Interviewer: The target is a Thoeris anti-defense Tad2 family protein from Megasphaera.

Target sequence: MLKKYISVRIVSAEPMKAQRPTGKYDKGADGMRIIYEDGIEKWCPIGPFAKTYHKLDTFNDKGMSFEFALVLLKEGRKIKRPNWGKDYCELDGNRVKYQRHTGGLNFESYEGFGIKDILANDWQVVE

Starting minibinder sequence: GKEYDADIKIRVKVDENGNPYYLSTVWYEKDGKKRIDQLKEPKSQVSFFEYLVLVKFFLLKLLN

The predicted pose of the binder on its target:
Amino acid sequence: MLKKYISVRIVSAEPMKAQRPTGKYDKGADGMRIIYEDGIEKWCPIGPFAKTYHKLDTFNDKGMSFEFALVLLKEGRKIKRPNWGKDYCELDGNRVKYQRHTGGLNFESYEGFGIKDILANDWQVVE
Amino acid sequence: GKEYDADIKIRVKVDENGNPYYLSTVWYEKDGKKRIDQLKEPKSQVSFFEYLVLVKFFLLKLLN
Repeated sequence: MLKKYISVRIVSAEPMKAQRPTGKYDKGADGMRIIYEDGIEKWCPIGPFAKTYHKLDTFNDKGMSFEFALVLLKEGRKIKRPNWGKDYCELDGNRVKYQRHTGGLNFESYEGFGIKDILANDWQVVE
Repeated sequence: GKEYDADIKIRVKVDENGNPYYLSTVWYEKDGKKRIDQLKEPKSQVSFFEYLVLVKFFLLKLLN
């Protein structure tokens, strides 16, 4: 039986212009030097990089994707969308709990995420 | 595609052998037709977080 896998990786990265022509990008194109945990380095053009990665220490104004927010949730952070007011999600053991003003919802049912939440790109961490 | 009238329900269920699995049911409209599709994964094969990412890509496939 085929098994399904997903990979989410945290990398270090810094701005770097292309040191040589790379695909459709000329030498000097804006991009990022990416350093993986195993020490392997790659160069990524700035457009594709911005679509794939979010800076862990700060938000951009647009927030983050659902799958990136889930990584932070798994690490113990509280996540929310801007229009949730004071409400947020956090882990409670192996369950996701909504923290609402009138009470929380526990997520063994997984009923808390709707399509618009799953497809949203405005996720943020509660400080 | 454009805007869809769509909904999702995500549940954990137990099969006839007692094995738990995640089940997502998506109700949506595409090409003027109402459709129902499901994403099922055994809990033995995926974590909760892995499953939710699979659900996102499943939704993108169905709604785009």

Designer: All the structures and outcomes here are computed predictions, and none comes from an experiment.

Interviewer: The first mutant is F48Q+F49N, in the binder's helix. Phe48 rests on the target's Val96, and Phe49 on its Leu70, Leu73, Lys74 and Leu91. What happens?

Designer: It ranks lower, so the starting design remains our template. Gln48 only grazes the target's Asn94. Asn49 still meets Leu70 and hydrogen-bonds to its backbone, but loses the other partners. Polar amides are probably poor cover for this largely hydrophobic patch.

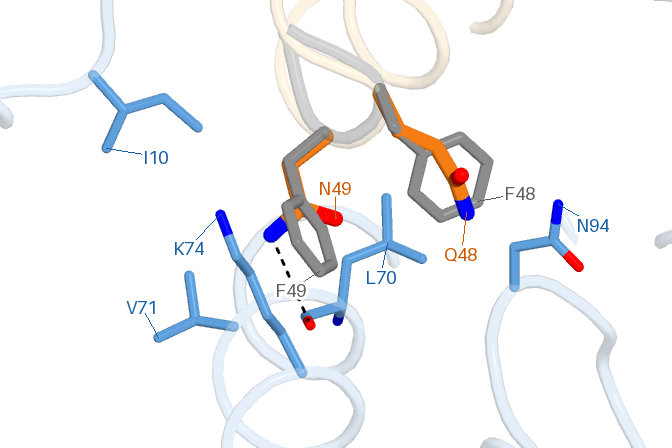
F48Q+F49N near the target's Leu70, Lys74 and Asn94, with old side chains in gray, new ones in orange and target residues in blue. Each close-up shows one of several predicted models, with close polar atoms joined by dashes; only those that persist from model to model count as bonds in the text.

Interviewer: What about S24A+F48I? Ser24, on the binder's second strand, has no lasting target contact, and Phe48 lies against the target's Val96.

Designer: This one ranks higher and becomes the template. Ala24 makes no steady contact either, Ile48 just brushes the target's Asn94, and binder Phe49 loses the target's Leu70. The contacts don't explain the gain, and neither replacement can be credited alone.

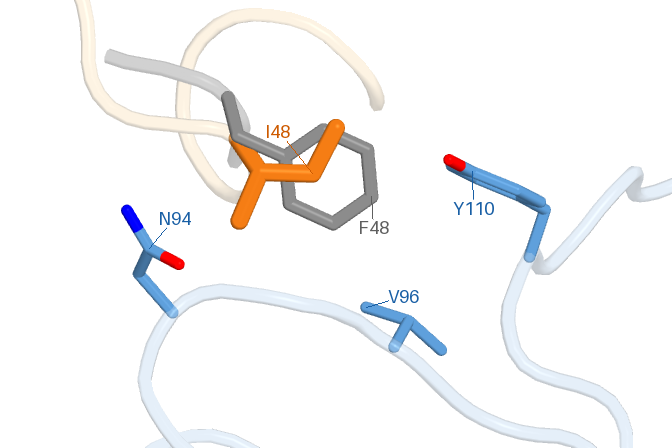
F48I beside the target's Asn94, Val96 and Tyr110.

Interviewer: Next is K2E+E50P. Lys2, in a binder loop, skims the target's Lys116, while Glu50 in the helix has no regular partner.

Designer: The predicted effect is strongly negative, and no reliable bound arrangement emerges. Proline lacks the backbone NH used in helical hydrogen bonds, so it may distort the helix facing the target, though the charge reversal could also contribute.

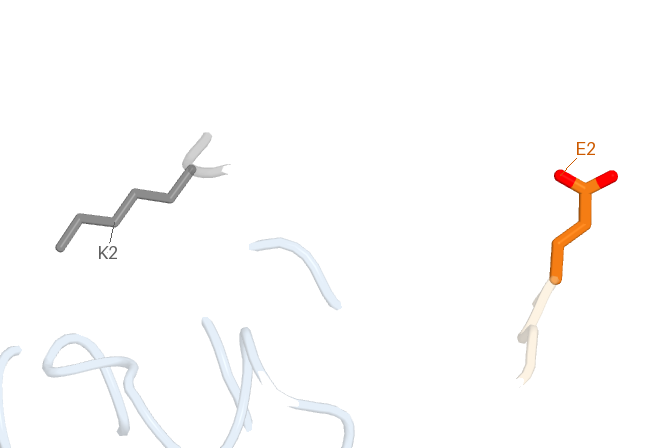
K2E overlaid on the template's pose, with no target residue near enough to draw.

Interviewer: And I10L+F49W? Ile10, on the binder's first strand, lightly touches the target's Phe113 and Ile118. Phe49 sits against its Leu73, Lys74 and Leu91.

Designer: The ranking is essentially unchanged, and the template stays. Leu10 settles on the target's Tyr110, while Trp49 keeps the old partners and adds Leu70 and Val96. The patch seems to tolerate a larger ring, but the wider contact brings this pair no evident benefit.

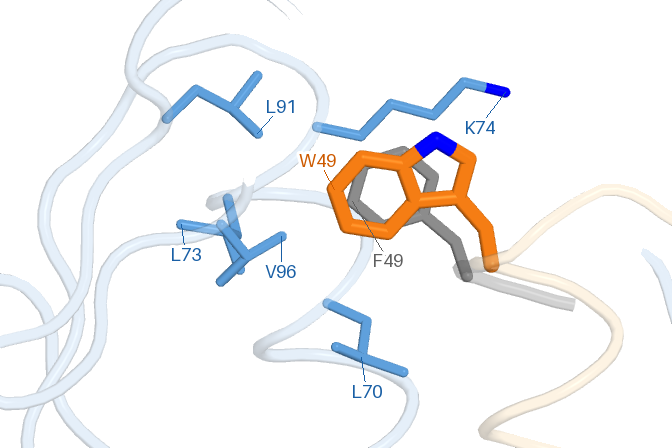
F49W among the target's Leu70, Leu73, Lys74, Leu91 and Val96.

Interviewer: In E3V+L59E, the binder's loop residue Glu3 has no steady contact, and Leu59 in the helix leans on the target's Ile115 and Ile118.

Designer: That mutant is predicted to bind much more weakly, and its placement is uncertain. A likely cause is the carboxylate at 59, which would give up water to sit against two isoleucines that cannot compensate its charge.

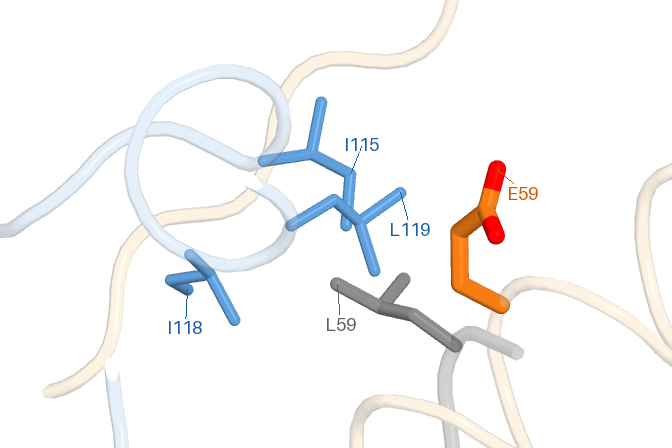
L59E with the target's Ile115, Ile118 and Leu119.

Interviewer: How does L52I+L59E fare? Leu52, also in the binder's helix, nestles against the target's Phe66, Leu70 and Phe113, and Leu59 against its Ile115 and Ile118.

Designer: It ranks far worse, without a dependable pose. Both mutants carrying Glu59 drop steeply, which adds to the suspicion about that charge and leaves us knowing little about Ile52 itself.

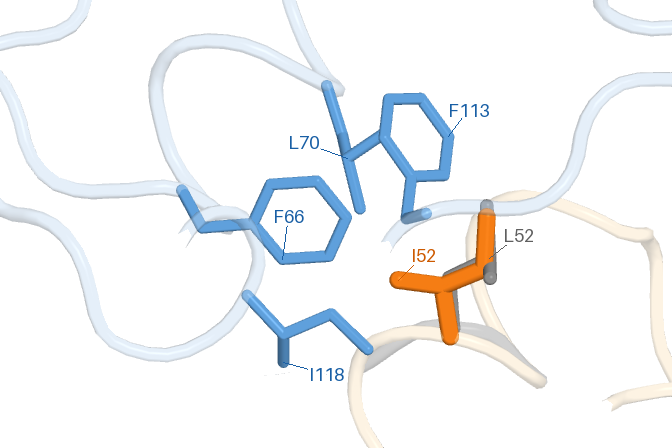
L52I overlaid on the template's pose, near the target's Phe66, Leu70 and Phe113.

Interviewer: Take L52V+K56F. Leu52 has those same three partners. Lys56, a helical turn along, contacts the target's Glu67 and Ile118 and forms a salt bridge with that glutamate.

Designer: It ranks much lower, and the prediction cannot place it with confidence. Valine may be too short to fill leucine's space, and phenylalanine cannot pair with the target's negative charge. Either loss could be responsible.

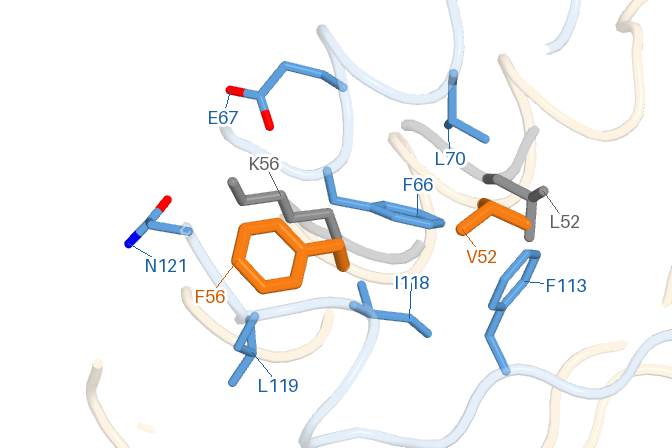
L52V+K56F overlaid on the template's pose, by the target's Phe66, Glu67, Leu70, Phe113 and Ile118.

Interviewer: What of D7E+K56R? Asp7, on the binder's first strand, grazes the target's Ile115, and Lys56 lies along its Glu67 and Ile118, making the salt bridge.

Designer: The predicted effect is negative. Glu7 still only grazes Ile115. Arg56 keeps the bridge, adds contact with the target's Phe66 and Leu119, and hydrogen-bonds to its Asn121 and the backbone of Ile118, Leu119 and Ala120. That richer network leaves the drop unexplained, a reminder that extra contacts need not improve a design.

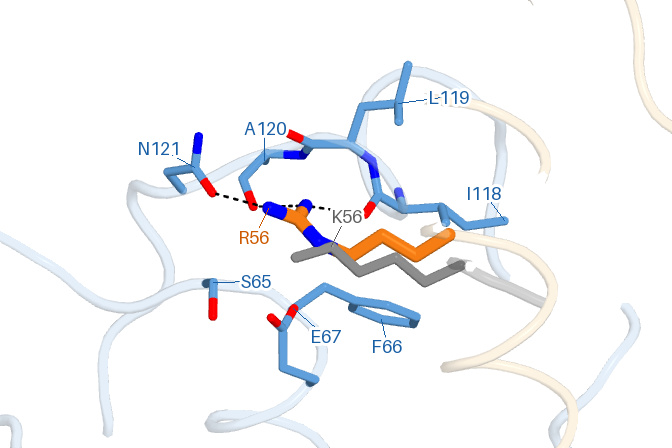
K56R with the target's Phe66, Glu67, Ile118, Leu119, Ala120 and Asn121.

Interviewer: Now L52M+L59F. Binder Leu52 meets the target's Phe66, Leu70 and Phe113, and Leu59 covers its Ile115 and Ile118.

Designer: Predicted binding is far weaker, with no trustworthy pose. Both replacements are hydrophobic, so I infer that shape matters at one or both sites. Methionine is longer and more flexible than leucine, and phenylalanine is bulkier and flat.

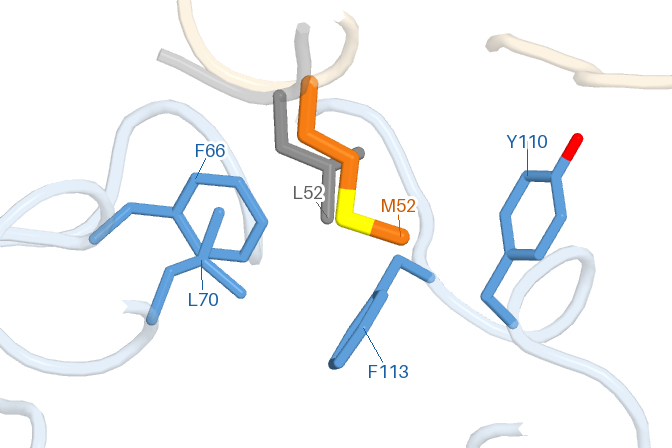
L52M near the target's Phe66, Leu70, Tyr110 and Phe113.

Interviewer: With D7I+L54I, the binder's Asp7 has only a glancing contact with the target's Ile115, and Leu54 in the helix has one with the target's Ile6.

Designer: It ranks about level with the template, which we keep. Ile7 stays at the fringe of Ile115, and Ile54 has no consistent partner. Both positions appear peripheral in this template.

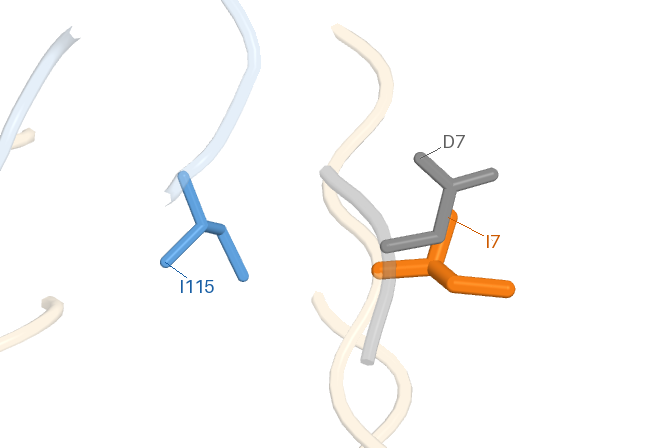
D7I next to the target's Ile115.

Interviewer: Then Y4R+L59A. Tyr4, in a binder loop, lies across the target's Ile115, Lys116 and Leu119, while Leu59 rests on its Ile115 and Ile118.

Designer: This ranks far lower. Arg4 holds no steady contact, and Ala59 hardly reaches Ile115. The binder's Ile8 and Leu63 pick up the target's Ile118 and Ile115, respectively, but that apparently cannot make up for losing two large side chains from this hydrophobic stretch.

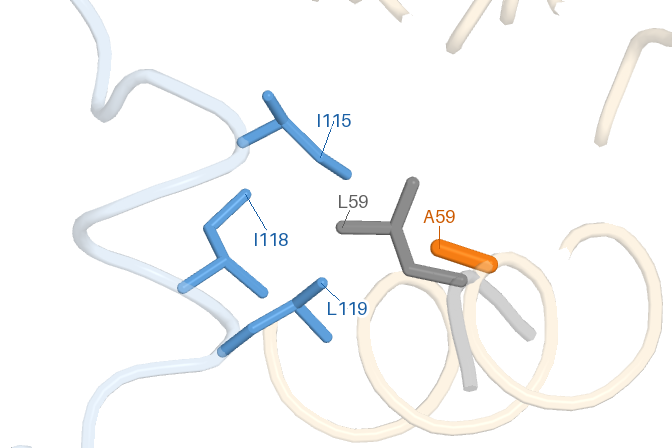
L59A facing the target's Ile115, Ile118 and Leu119.

Interviewer: What does S47T+F49V do? Ser47, in the loop just before the binder's helix, has no stable contact. Phe49 touches the target's Leu73, Lys74 and Leu91.

Designer: It is predicted to bind much more tightly, and it becomes the template. Thr47 brushes the target's Asn94, and Val49 trades Leu73 for Leu70 while keeping Lys74 and Leu91. Elsewhere, binder Ile8 gains the target's Ile118, binder Ile10 gains its Tyr110, and binder Tyr22 hydrogen-bonds to its Asn94. Binder Lys56 packs less against the target's Glu67 but keeps the salt bridge. A compact hydrophobic residue may let the binder seat better overall, although the threonine's share cannot be separated out.

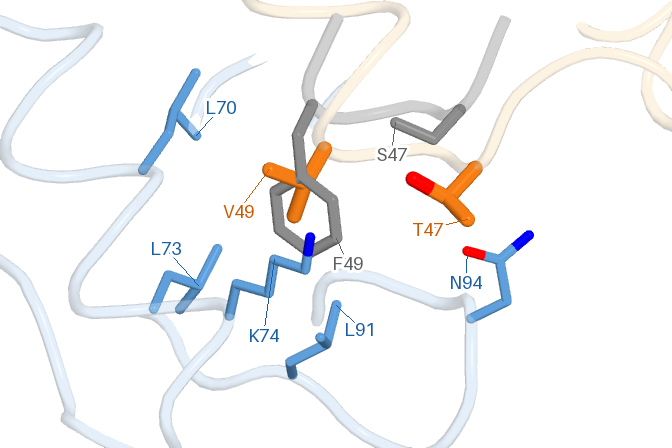
S47T+F49V beside the target's Leu70, Leu73, Lys74, Leu91 and Asn94.

Interviewer: On that template comes L52R+F57I. Leu52 contacts the target's Phe66, Leu70 and Phe113, and Phe57, further along the helix, contacts its Ile6 and Glu67.

Designer: The effect is predicted to be strongly negative, and no convincing pose is found. Arginine would push a charge into a cluster of nonpolar side chains, which seems the likelier problem, but losing the ring at 57 may add to it.

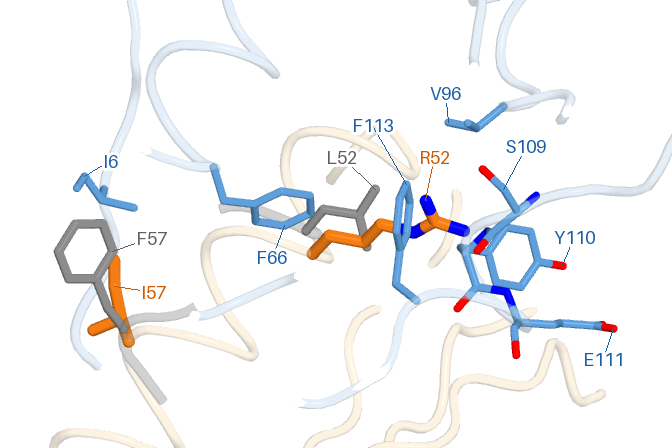
L52R+F57I overlaid on the template's pose, near the target's Ile6, Phe66, Tyr110 and Phe113.

Interviewer: And V49E+F57I? The binder's Val49 sits on the target's Leu70, Lys74 and Leu91, and Phe57 on its Ile6 and Glu67.

Designer: It ranks worse. Glu49 forms a salt bridge with Lys74 but loses both leucines, and Ile57 has no lasting contact. An exposed ion pair probably doesn't repay the packing lost at the two positions. As with Asn49 earlier, a polar residue here gives up most of the hydrophobic patch.

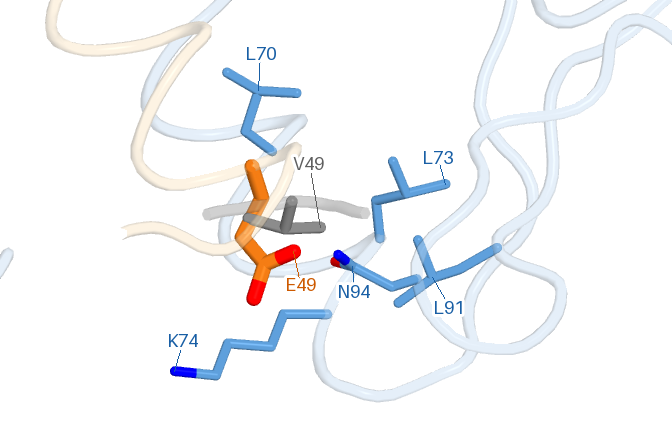
V49E with the target's Leu70, Leu73, Lys74, Leu91 and Asn94.

Interviewer: Consider Y22H+I48M. Tyr22, on the binder's second strand, hydrogen-bonds to the target's Asn94. In this template, Ile48 rests against the target's Asn94, Val96 and Tyr110, and has a backbone hydrogen bond to Asn94.

Designer: The mutant ranks much worse. His22 hydrogen-bonds to Tyr110 instead, and Met48 keeps only Val96 and Tyr110, so neither holds Asn94. Binder Val53 also loses the target's Val8, and binder Lys56 its Leu119. This suggests that the Asn94 contacts help position the whole helix.

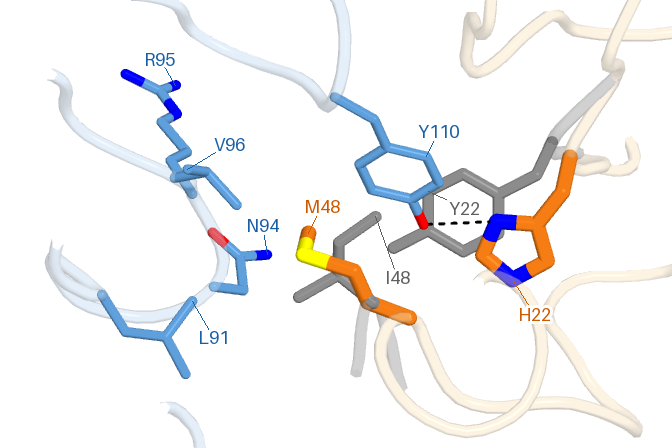
Y22H+I48M around the target's Asn94, Val96 and Tyr110.

Interviewer: How about K56I+F57M? The binder's Lys56 pairs with the target's Glu67 and lies against its Ile118 and Leu119. Phe57 meets its Ile6 and Glu67.

Designer: Binding is predicted to be much weaker, with no well-defined pose. Like the Phe56 mutant, this one removes the positive charge facing Glu67. That fits a role for the salt bridge, though both mutants also alter a hydrophobic contact residue.

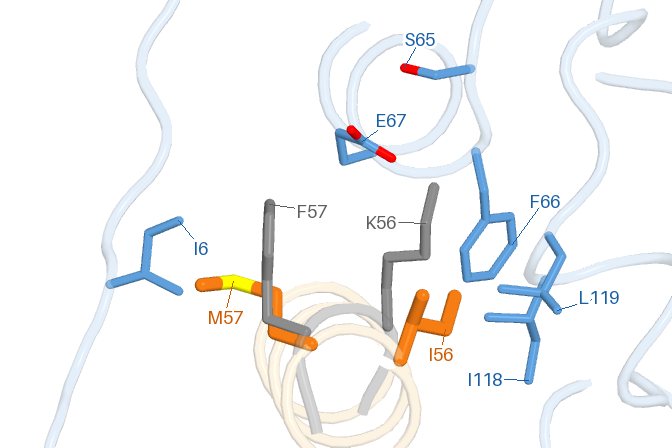
K56I+F57M overlaid on the template's pose, by the target's Ile6, Glu67, Ile118 and Leu119.

Interviewer: I8M+V12I changes the binder's first strand. Ile8 lies on the target's Gly114, Ile115 and Ile118, and Val12 on its Tyr110.

Designer: It ranks lower. Met8 keeps the two isoleucines but loses Gly114, Ile12 still meets Tyr110, and binder Val49 loses the target's Lys74. Isoleucine's branched shape, well suited to a strand, may fit position 8 better, though the extra bulk at 12 could matter too.

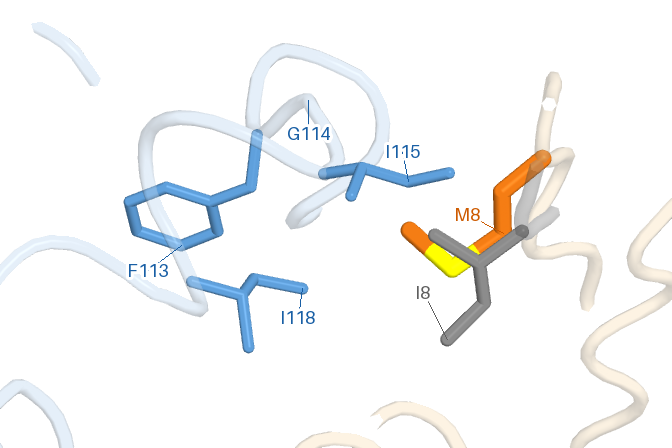
I8M against the target's Phe113, Gly114, Ile115 and Ile118.

Interviewer: And A6R+I8W? Ala6, in a binder loop, just reaches the target's Ile115, and Ile8 covers its Gly114, Ile115 and Ile118.

Designer: Here the predicted effect is large and negative. Arg6 finds no regular partner. Trp8 keeps all three contacts, adds the target's Phe113 and hydrogen-bonds to its backbone, yet binder Val12 loses the target's Tyr110. The big ring may lever the strand out of place, though the arginine isn't ruled out.

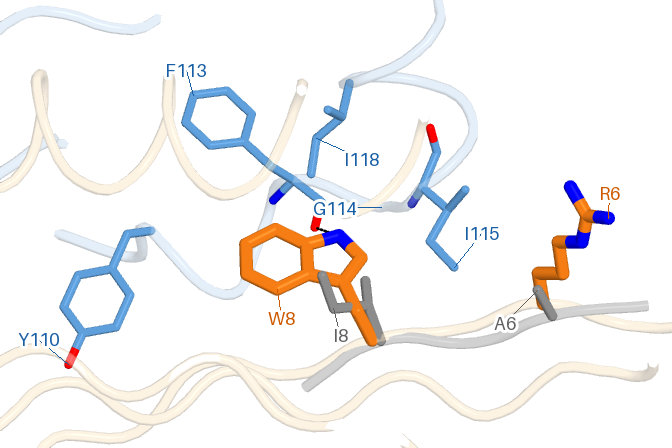
A6R+I8W with the target's Tyr110, Phe113, Gly114, Ile115 and Ile118.

Interviewer: What happens with R11K+V53K? Arg11, on the binder's first strand, skims the target's Tyr110. Val53, in the helix, is tucked against the target's Ile6, Val8 and Leu70.

Designer: It ranks far below the template. Lys11 has no steady contact, and Lys53 only grazes the target's Val8, Glu67 and Leu70, forming no salt bridge. Replacing a snug hydrophobic residue with a long, charged one is the probable cause.

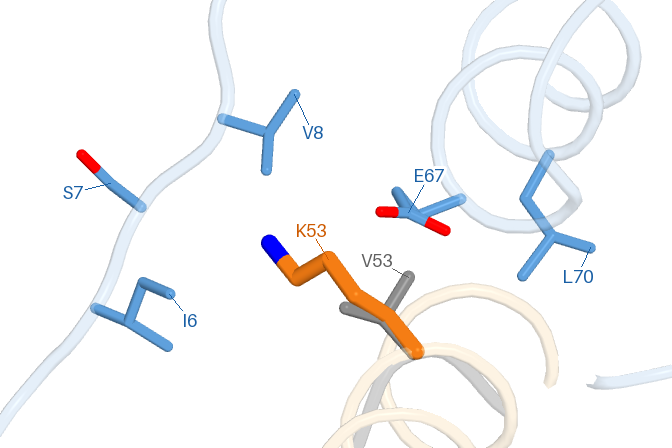
V53K near the target's Ile6, Val8, Glu67 and Leu70.

Interviewer: Which design comes out best overall?

Designer: The one carrying S24A+S47T+F48I+F49V. It ranks far higher than the start, and its interface is predicted with confidence.

Final sequence: GKEYDADIKIRVKVDENGNPYYLATVWYEKDGKKRIDQLKEPKSQVTIVEYLVLVKFFLLKLLN

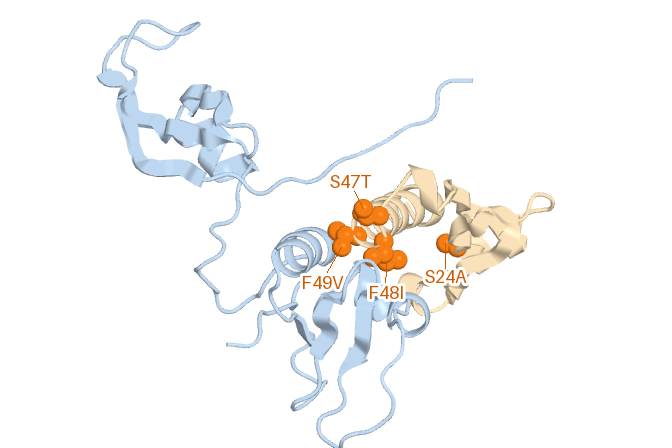
The whole final complex, with the target in pale blue, the binder in pale orange and side chains that differ from the start as orange spheres.

Interviewer: So what does this target want from a binder?

Designer: The predictions favor a closely fitted, mostly hydrophobic helix, though paired replacements make each position's role an inference. They favor compact, branched residues at its start, with Ile48 on the target's Asn94, Val96 and Tyr110, and Val49 on its Leu70, Lys74 and Leu91. Further along, they favor Leu52 against the target's Phe66, Leu70 and Phe113, Val53 and Phe57 near its Ile6, and Leu59 on its Ile115 and Ile118. Binder Leu60 adds contact with the target's Leu119, but is never varied.

Beside the helix, the binder's Ile8, Ile10 and Val12 supply branched hydrophobic contacts from the target's Tyr110 to its Ile118, and binder Tyr4 rests on the target's Lys116. The favored polar links are binder Lys56 to the target's Glu67, and binder Tyr22 and the Ile48 backbone to its Asn94.

The predictions argue against polar residues at binder position 49, charges at 52, 53 or 59, proline within the helix, extra bulk at 8 and reshaping the leucines at 52 and 59. Overall, they favor side chains that let helix and strand sit on the target together, more than any single added hydrogen bond or larger ring.